# Side-chain swaps in an antibody Fv against Mesotoga RelE

The target is the addiction module toxin RelE from Mesotoga, and the sequence used here may cover just one domain of it. The site spans helix, strand and loop residues and is rich in arginine and lysine.

Target sequence: MSYRISFTRLSKRQHEKLDTTVKNRIDKSFRQLVDYYDGKARERPDVKSLSGKYNGLLRMRVGDYRIIFQIRGDEFVILVVQIVKRGDAYR

Starting Fv, heavy and light variable domains: VH: EVQLVQSGAEVKKPGESLKISCKGSGYDFAWYNIGWVRQMPGKGLEWMGIIYIGNGKTRYSPSFQGQVTISADKSITTAYLQWSSLKASDTAMYYCARVNDNGSLDYWGQGTLVTVSS VL: DIVMTQTPLSSPVTLGQPASISCRSSQSLEDEFGETFLSWLQQRPGQPPRLLIYDASTRASGVPDRFSGSGAGTDFTLKISRVEAEDVGVYYCMQSLQLPYTFGGGTKVEIK

The two are predicted to dock like this:
Amino acid sequence: MSYRISFTRLSKRQHEKLDTTVKNRIDKSFRQLVDYYDGKARERPDVKSLSGKYNGLLRMRVGDYRIIFQIRGDEFVILVVQIVKRGDAYR
Amino acid sequence: EVQLVQSGAEVKKPGESLKISCKGSGYDFAWYNIGWVRQMPGKGLEWMGIIYIGNGKTRYSPSFQGQVTISADKSITTAYLQWSSLKASDTAMYYCARVNDNGSLDYWGQGTLVTVSS
Amino acid sequence: DIVMTQTPLSSPVTLGQPASISCRSSQSLEDEFGETFLSWLQQRPGQPPRLLIYDASTRASGVPDRFSGSGAGTDFTLKISRVEAEDVGVYYCMQSLQLPYTFGGGTKVEIK
Repeated sequence: MSYRISFTRLSKRQHEKLDTTVKNRIDKSFRQLVDYYDGKARERPDVKSLSGKYNGLLRMRVGDYRIIFQIRGDEFVILVVQIVKRGDAYR
Repeated sequence: EVQLVQSGAEVKKPGESLKISCKGSGYDFAWYNIGWVRQMPGKGLEWMGIIYIGNGKTRYSPSFQGQVTISADKSITTAYLQWSSLKASDTAMYYCARVNDNGSLDYWGQGTLVTVSS
Repeated sequence: DIVMTQTPLSSPVTLGQPASISCRSSQSLEDEFGETFLSWLQQRPGQPPRLLIYDASTRASGVPDRFSGSGAGTDFTLKISRVEAEDVGVYYCMQSLQLPYTFGGGTKVEIK
């Protein structure tokens, strides 16, 4: 079985609103993330476990963006919860 | 291998224009951003500004806003720093650096020395 | 703007002895996801800066393990466990939490 990327309603909208250049970068990083959790990656992506109000979630860095996601290992799903821009999220 | 190669040293007079370049190679140029850093002779490092290569947006440090223009041409993987009218106080070493996803400046150009004197 | 304050300004050290450099920021460098946007740079004489440490404590690729970073919030430290001749140069801390990015004033490490 291979992992697949799934979106919440919120992260789907966030993904759809990305300009094409940024969307392409993030989609490429999703492929790298899938390869990692499938056990096929040559190197570990920039992933960190979160705490506090994001407890139980993981974060991947892609340029100025942060991909907040959860692993559902029994379903082979990487659930993307949020896609936020580091600087613009608080401007 | 990741490289940032800058244009050569410049000797200019006050009032002249100048455009210096920073060519990236060995990586996906549009995936990372480029920052410019000034170092005046014998002094520390100063942030000038950043260009977001993906969309061409620029953000300048307040002290450099309106003093310089940062730009890029993705088709030749090159970023630029330019002055419309140089001053003697612009005499410095200028570095470009790649901005990594973690916010660090992970690769640096060799620097471009700009000397402005009457 | 976030002000970065480095001490000491100069650190003469004996070969093989440790060196310690302090950096303080005017506000926390931690974001809402618990990431710390503090880097350390080394500038050897006549050379461009080089990344040593990012995320406050993670060594960049190719950096010897005698370099270590620590700290959180507003107080950060770079340590060189056993100074070698090649470690001579100026060291800068840098914050990249928010634009404009800002640097510490630098610390010159030299052999006495």

Every structure here is predicted, and every binding outcome is computed from those models rather than measured. Numbering runs sequentially along each chain, so it won't necessarily match an antibody numbering scheme.

On the target, the helical part of the site includes Thr21, Val22, Arg25 and Lys28. Strands supply Lys48, Arg59, Arg61, Arg66 and Lys85, while loops add Asp19, Tyr54, Asp64, Arg86 and Tyr90. Each round modifies the working design, meaning the best variant so far, and is judged against it.

## Round 1: light p.Glu35Asp

For light p.Glu35Asp, the predicted result is a gain in binding over the starting design.

The glutamate forms salt bridges with target Arg59, Arg61 and Arg66. Aspartate, one methylene shorter, keeps Arg59 and Arg61 but pairs with Lys48 in place of Arg66. Elsewhere, heavy Asp101 loses a backbone hydrogen bond to target Arg66. Since the charge is unchanged, the likely explanation is that the shorter acid sits better in this basic cluster. The swap is kept.

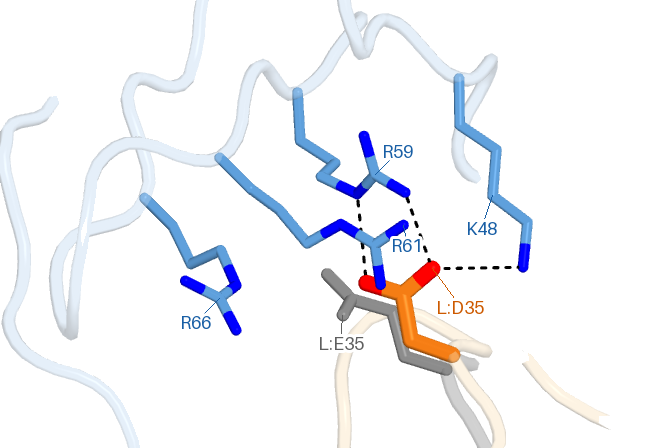
Light p.Glu35Asp, with the old side chain in gray, the new one in orange, and target Lys48, Arg59, Arg61 and Arg66 in blue. Each close-up shows one of several predicted models, with close polar atoms joined by dashes; a bond that most other predictions lack is treated as absent in the text.

## Round 2: light p.Phe37Tyr

With light p.Phe37Tyr, the predicted affinity for the target rises.

Both rings rest against target Arg86, but tyrosine also hydrogen-bonds to target Arg66. Nearby, light Glu32 gains a hydrogen bond to target Tyr54. A hydroxyl is a reasonable addition among arginines, though the benefit could come from the neighboring adjustment as well as the direct bond. Tyrosine joins the working design.

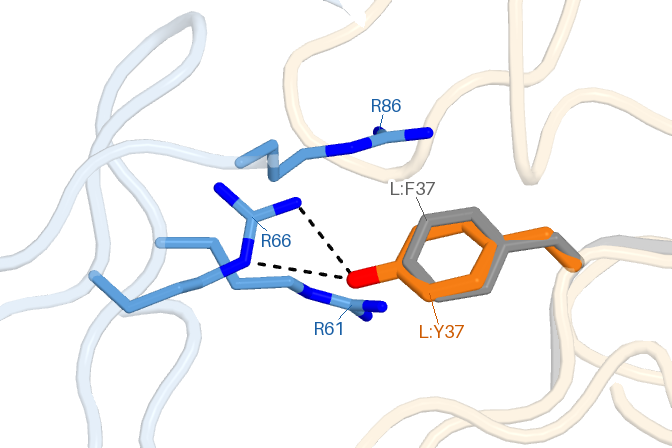
Light p.Phe37Tyr beside target Arg61, Arg66 and Arg86.

## Round 3: heavy p.Arg59Phe

The computed verdict on heavy p.Arg59Phe is that it makes little difference.

The binder's arginine hydrogen-bonds to the backbone of target Asp88. Phenylalanine cannot do that and leans on target Tyr90 instead, while heavy Tyr32 picks up contact with target Arg25. This looks like a roughly even trade of a polar bond for packing. The working design keeps its arginine.

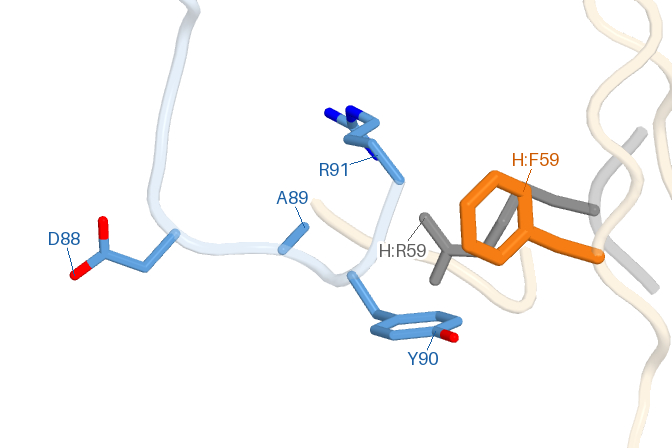
Heavy p.Arg59Phe with target Asp88, Ala89, Tyr90 and Arg91.

## Round 4: heavy p.Gly54His

In modelled binding, the heavy p.Gly54His variant is greatly improved.

Glycine only grazes target Thr21. Histidine lies against Thr21 and Val22 and hydrogen-bonds to target Asp19, and heavy Tyr32 comes into contact with target Arg25. An imidazole offers both a flat face and polar nitrogens, so it plausibly fills unused space beside the helix while satisfying the adjacent carboxylate. The swap is carried forward.

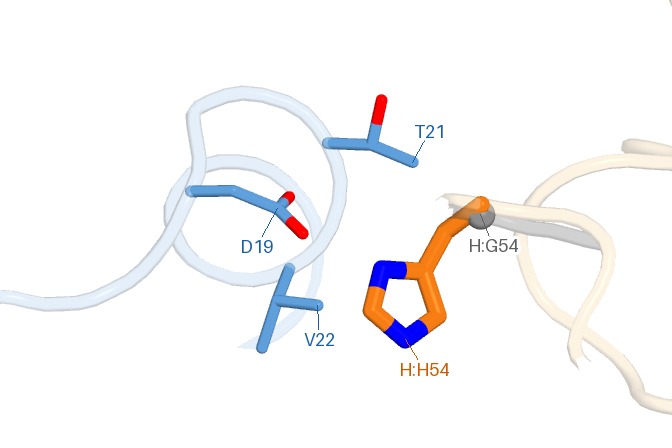
Heavy p.Gly54His near target Asp19, Thr21 and Val22, with the old binder overlaid on the new pose.

## Round 5: heavy p.Ala30Tyr

Versus the working design, heavy p.Ala30Tyr is predicted to be the weaker binder.

Alanine makes marginal contact with target Thr21, and tyrosine packs more fully against it. The contacts don't explain the loss, but they do show that touching more of the target is no guarantee of a better prediction. Alanine stays.

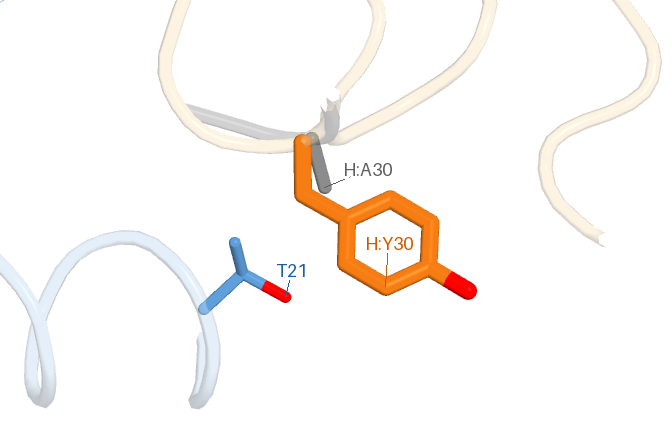
Heavy p.Ala30Tyr next to target Thr21.

## Round 6: light p.Ser96Gly + p.Leu99Thr

For light p.Ser96Gly + p.Leu99Thr, the predicted result is a large loss of binding relative to the working design.

Light Ser96 makes a backbone hydrogen bond to target Arg86, whereas glycine hardly reaches that residue. Light Leu99 rests on target Asp88, while threonine finds no consistent partner. Heavy His54 also loses its bond to target Asp19. Glycine may loosen the loop and threonine may be too short, but the two effects can't be separated. Neither swap is kept.

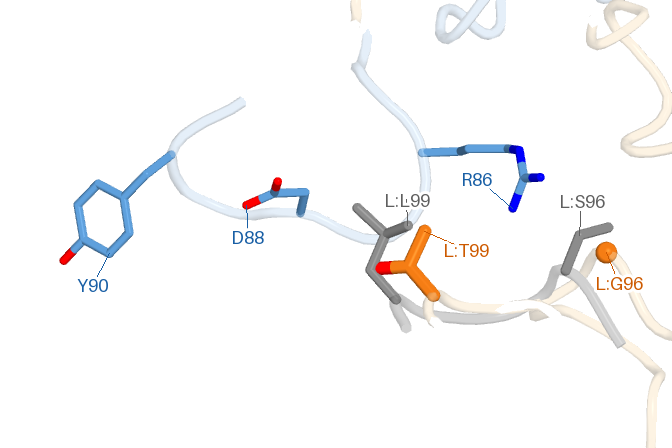
Light p.Ser96Gly + p.Leu99Thr with target Arg86, Asp88 and Tyr90.

## Round 7: light p.Phe33Asn

With light p.Phe33Asn, the expected affinity falls sharply.

The phenyl ring nestles among target Leu50, Tyr54, Arg66, Ile68 and Val84. Asparagine preserves the backbone hydrogen bond to target Lys48 but gives up all that packing, and light Glu32 loses its bond to target Tyr54. A small polar amide is probably a poor match for this largely hydrophobic patch. The swap is dropped.

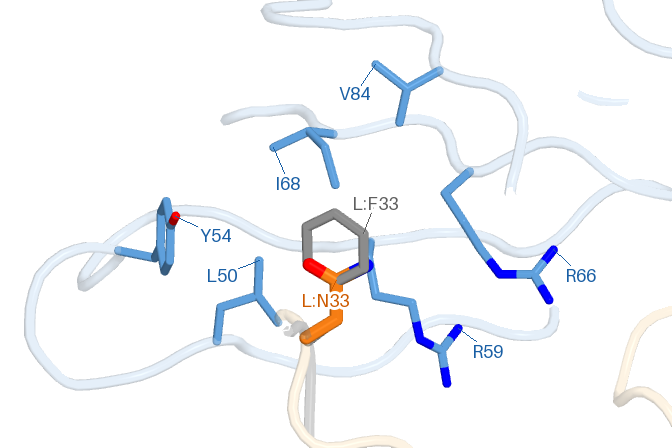
Light p.Phe33Asn among target Leu50, Tyr54, Arg59, Arg66, Ile68 and Val84.

## Round 8: light p.Asp35Glu

The computed verdict on light p.Asp35Glu is strongly detrimental.

This reverses round 1, and the salt bridge shifts from target Lys48 back to Arg66, with Arg59 and Arg61 retained. The heavy chain is affected too. Its Trp31 trades contacts with target Arg25 and Lys28 for Val62 and Gly63, and its Tyr32 leaves target Arg25. That suggests the longer acid changes how the whole Fv sits. Both directions of the comparison favor aspartate, which stays.

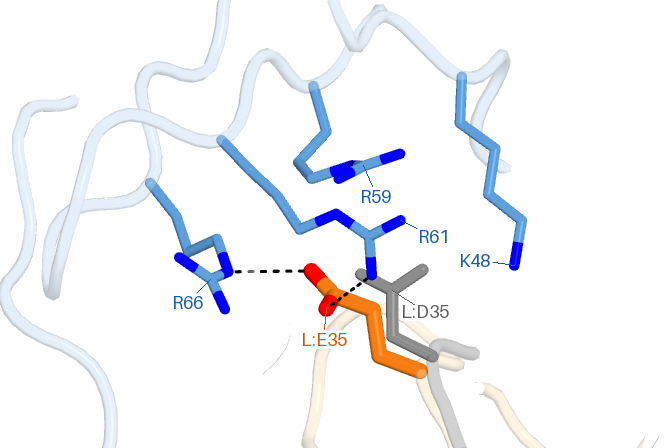
Light p.Asp35Glu facing target Lys48, Arg59, Arg61 and Arg66.

## Round 9: light p.Asp55Leu + p.Leu99Tyr

In predicted binding, the light p.Asp55Leu + p.Leu99Tyr variant is severely impaired.

Beforehand, light Asp55 forms a salt bridge with target Arg61, and light Leu99 touches target Asp88. The variant can't be placed reliably on the target, so there are no new contacts to interpret. Removing an acid that faces an arginine is a plausible cost, as is crowding from the tyrosine, but neither is tested alone. Both swaps are discarded.

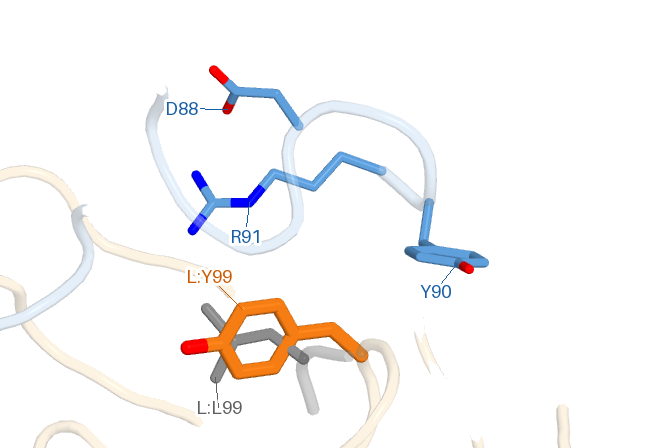
Light p.Leu99Tyr with target Asp88, Tyr90 and Arg91.

## Round 10: light p.Tyr37Ala

Against the working design, light p.Tyr37Ala is expected to bind about equally well.

Alanine loses the hydrogen bond to target Arg66 and most of the contact with Arg86, so the contacts don't account for the tie. It also tempers any reading of round 2. Tyrosine beats phenylalanine there, yet neither its ring nor its hydroxyl appears essential in the present background. The working design retains tyrosine.

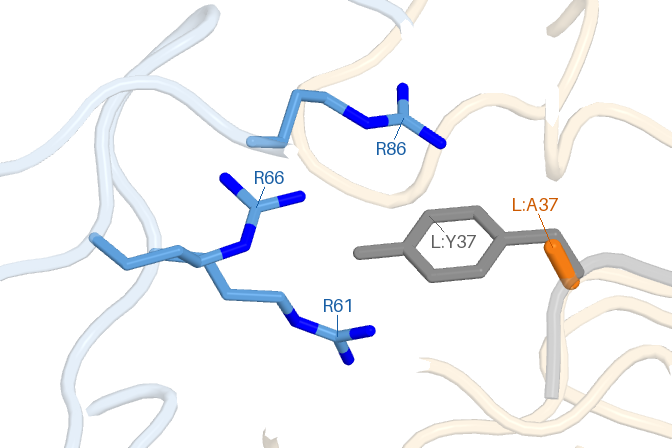
Light p.Tyr37Ala beside target Arg61, Arg66 and Arg86.

## Round 11: heavy p.Asn33Leu

For heavy p.Asn33Leu, the modelled result is a loss of binding relative to the working design.

Asparagine hydrogen-bonds to target Asp64, while leucine merely brushes it. The two are similar in size, but leucine's side chain has no donor to offer a carboxylate, which probably contributes to the loss. Asparagine is retained.

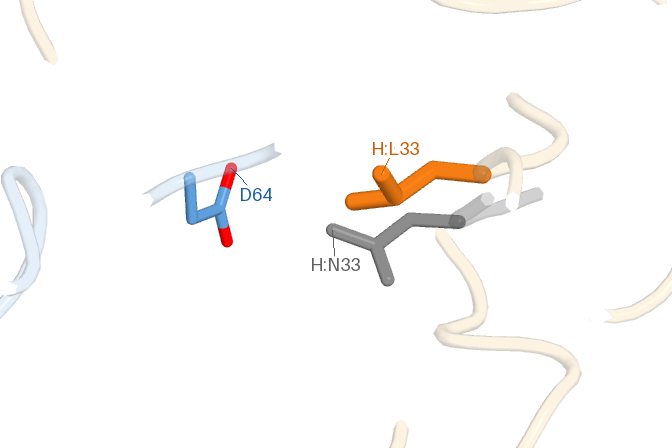
Heavy p.Asn33Leu next to target Asp64.

## Round 12: heavy p.Tyr52Glu + light p.Phe33Ile

With heavy p.Tyr52Glu + light p.Phe33Ile, the predicted affinity rises.

Heavy Tyr52 lies against target Asp64 and Tyr90. Glutamate exchanges that packing for a salt bridge with target Lys85, although it sits near the like charge of Asp64. At light position 33, isoleucine keeps contact with target Tyr54 and Arg66 and adds Arg59 and Tyr90. It gives up Leu50, Ile68, Val84 and the backbone bond to Lys48.

Elsewhere, light Glu32 meets target Tyr90 and light Tyr101 hydrogen-bonds to target Arg86. Unlike the asparagine of round 7, isoleucine still supplies nonpolar bulk, which may be why it is accommodated. Neither swap can be credited alone, and they go forward together.

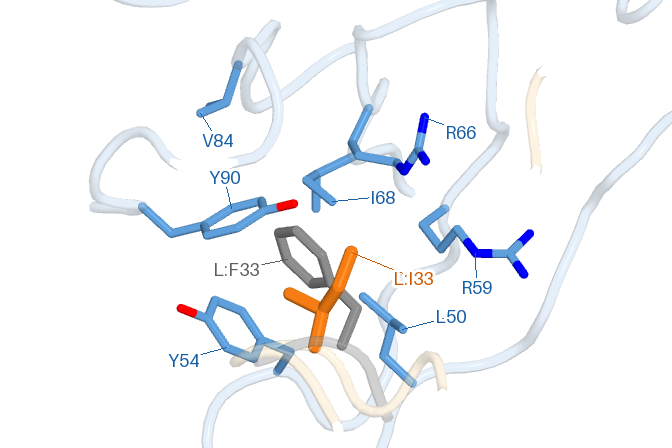
Light p.Phe33Ile among target Leu50, Tyr54, Arg59, Arg66, Ile68, Val84 and Tyr90.

## Round 13: heavy p.Gly103Ser + light p.Gly34Arg

By computation, heavy p.Gly103Ser + light p.Gly34Arg is essentially inconsequential.

Serine turns a faint contact with target Arg86 into a hydrogen bond. Light Tyr37 and Leu97 also gain bonds to that arginine, while light Tyr101 loses its own. At light position 34, arginine makes the same backbone bond to target Lys48 as glycine does. The added bonds bring no clear benefit, perhaps because extra positive charge near a basic surface offsets them. Both glycines remain.

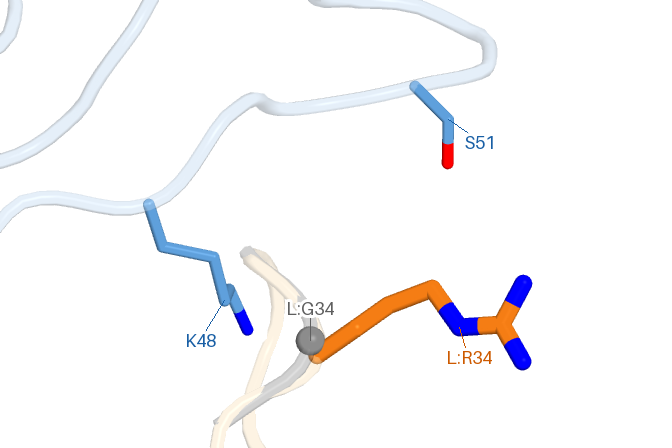
Light p.Gly34Arg near target Lys48 and Ser51.

## Round 14: heavy p.Asn33His

Binding-wise, heavy p.Asn33His is predicted to be impaired.

Histidine keeps the hydrogen bond to target Asp64 and adds packing there, and heavy Arg59 gains contacts with target Tyr90. However, heavy Glu52, His54 and Tyr32 lose their interactions with target Lys85, Asp19 and Arg25, respectively. The larger ring may be unsettling its neighbors. Taken with round 11, this suggests the position needs both polarity and compactness. Asparagine stays.

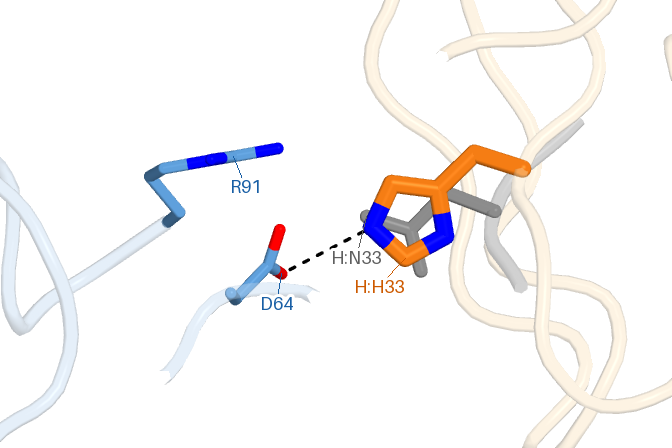
Heavy p.Asn33His with target Asp64 and Arg91.

## Round 15: light p.Glu32Gln

Compared with the working design, light p.Glu32Gln is modelled as a roughly equal binder.

Glutamate forms a salt bridge with target Lys53 and a hydrogen bond with Tyr54. Glutamine instead bonds to the backbone of target Asp88 and Tyr90, and both residues pack against Tyr90. An amide can donate hydrogen bonds as well as accept them, so the new partners may compensate for the lost charge. The swap is not adopted.

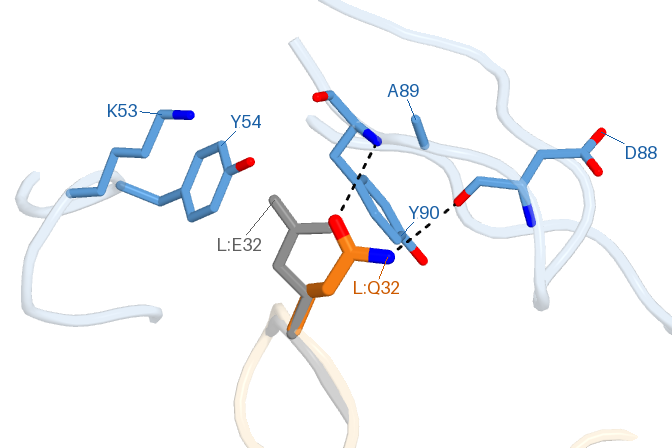
Light p.Glu32Gln with target Lys53, Tyr54, Asp88, Ala89 and Tyr90.

## The resulting design

The best design overall is the one from round 12, carrying heavy p.Tyr52Glu + p.Gly54His and light p.Phe33Ile + p.Glu35Asp + p.Phe37Tyr. It is predicted to bind far better than the starting Fv, and its interface is modelled with confidence.

Final sequence: VH: EVQLVQSGAEVKKPGESLKISCKGSGYDFAWYNIGWVRQMPGKGLEWMGIIEIHNGKTRYSPSFQGQVTISADKSITTAYLQWSSLKASDTAMYYCARVNDNGSLDYWGQGTLVTVSS VL: DIVMTQTPLSSPVTLGQPASISCRSSQSLEDEIGDTYLSWLQQRPGQPPRLLIYDASTRASGVPDRFSGSGAGTDFTLKISRVEAEDVGVYYCMQSLQLPYTFGGGTKVEIK

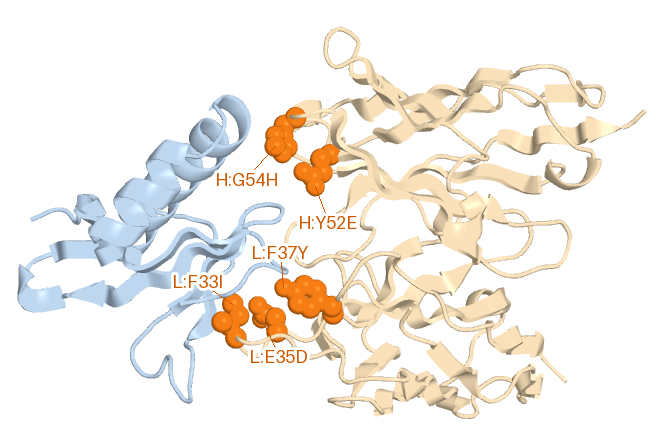
The whole final complex, with the target in pale blue, the binder in pale orange, and side chains that differ from the start as orange spheres.

## What this target wants from a binder

On the light chain, the predictions favor well-placed acids next to a hydrophobic anchor. Position 35 does better with aspartate than glutamate, pairing with target Lys48, Arg59 and Arg61. Position 33 appears to need nonpolar bulk against target Tyr54 and Arg66, either phenylalanine or, alongside heavy Glu52, isoleucine. Light positions 32 and 37 are more forgiving.

On the heavy chain, they favor histidine at 54 against target Asp19, Thr21 and Val22, and a compact asparagine at 33 facing target Asp64. Glutamate at 52 reaches target Lys85, though it is supported only as half of a pair. Heavy Trp31 and Asp101 also sit in the interface, but neither is varied.

The predictions argue against asparagine at light 33, tyrosine at heavy 30, and leucine or histidine at heavy 33. Light Asp55, Ser96 and Leu99 are best left in place, with the caveat that their losses come from paired swaps. Overall, they favor side chains whose length and chemistry fit the local surface, since extra contacts alone often bring no predicted gain.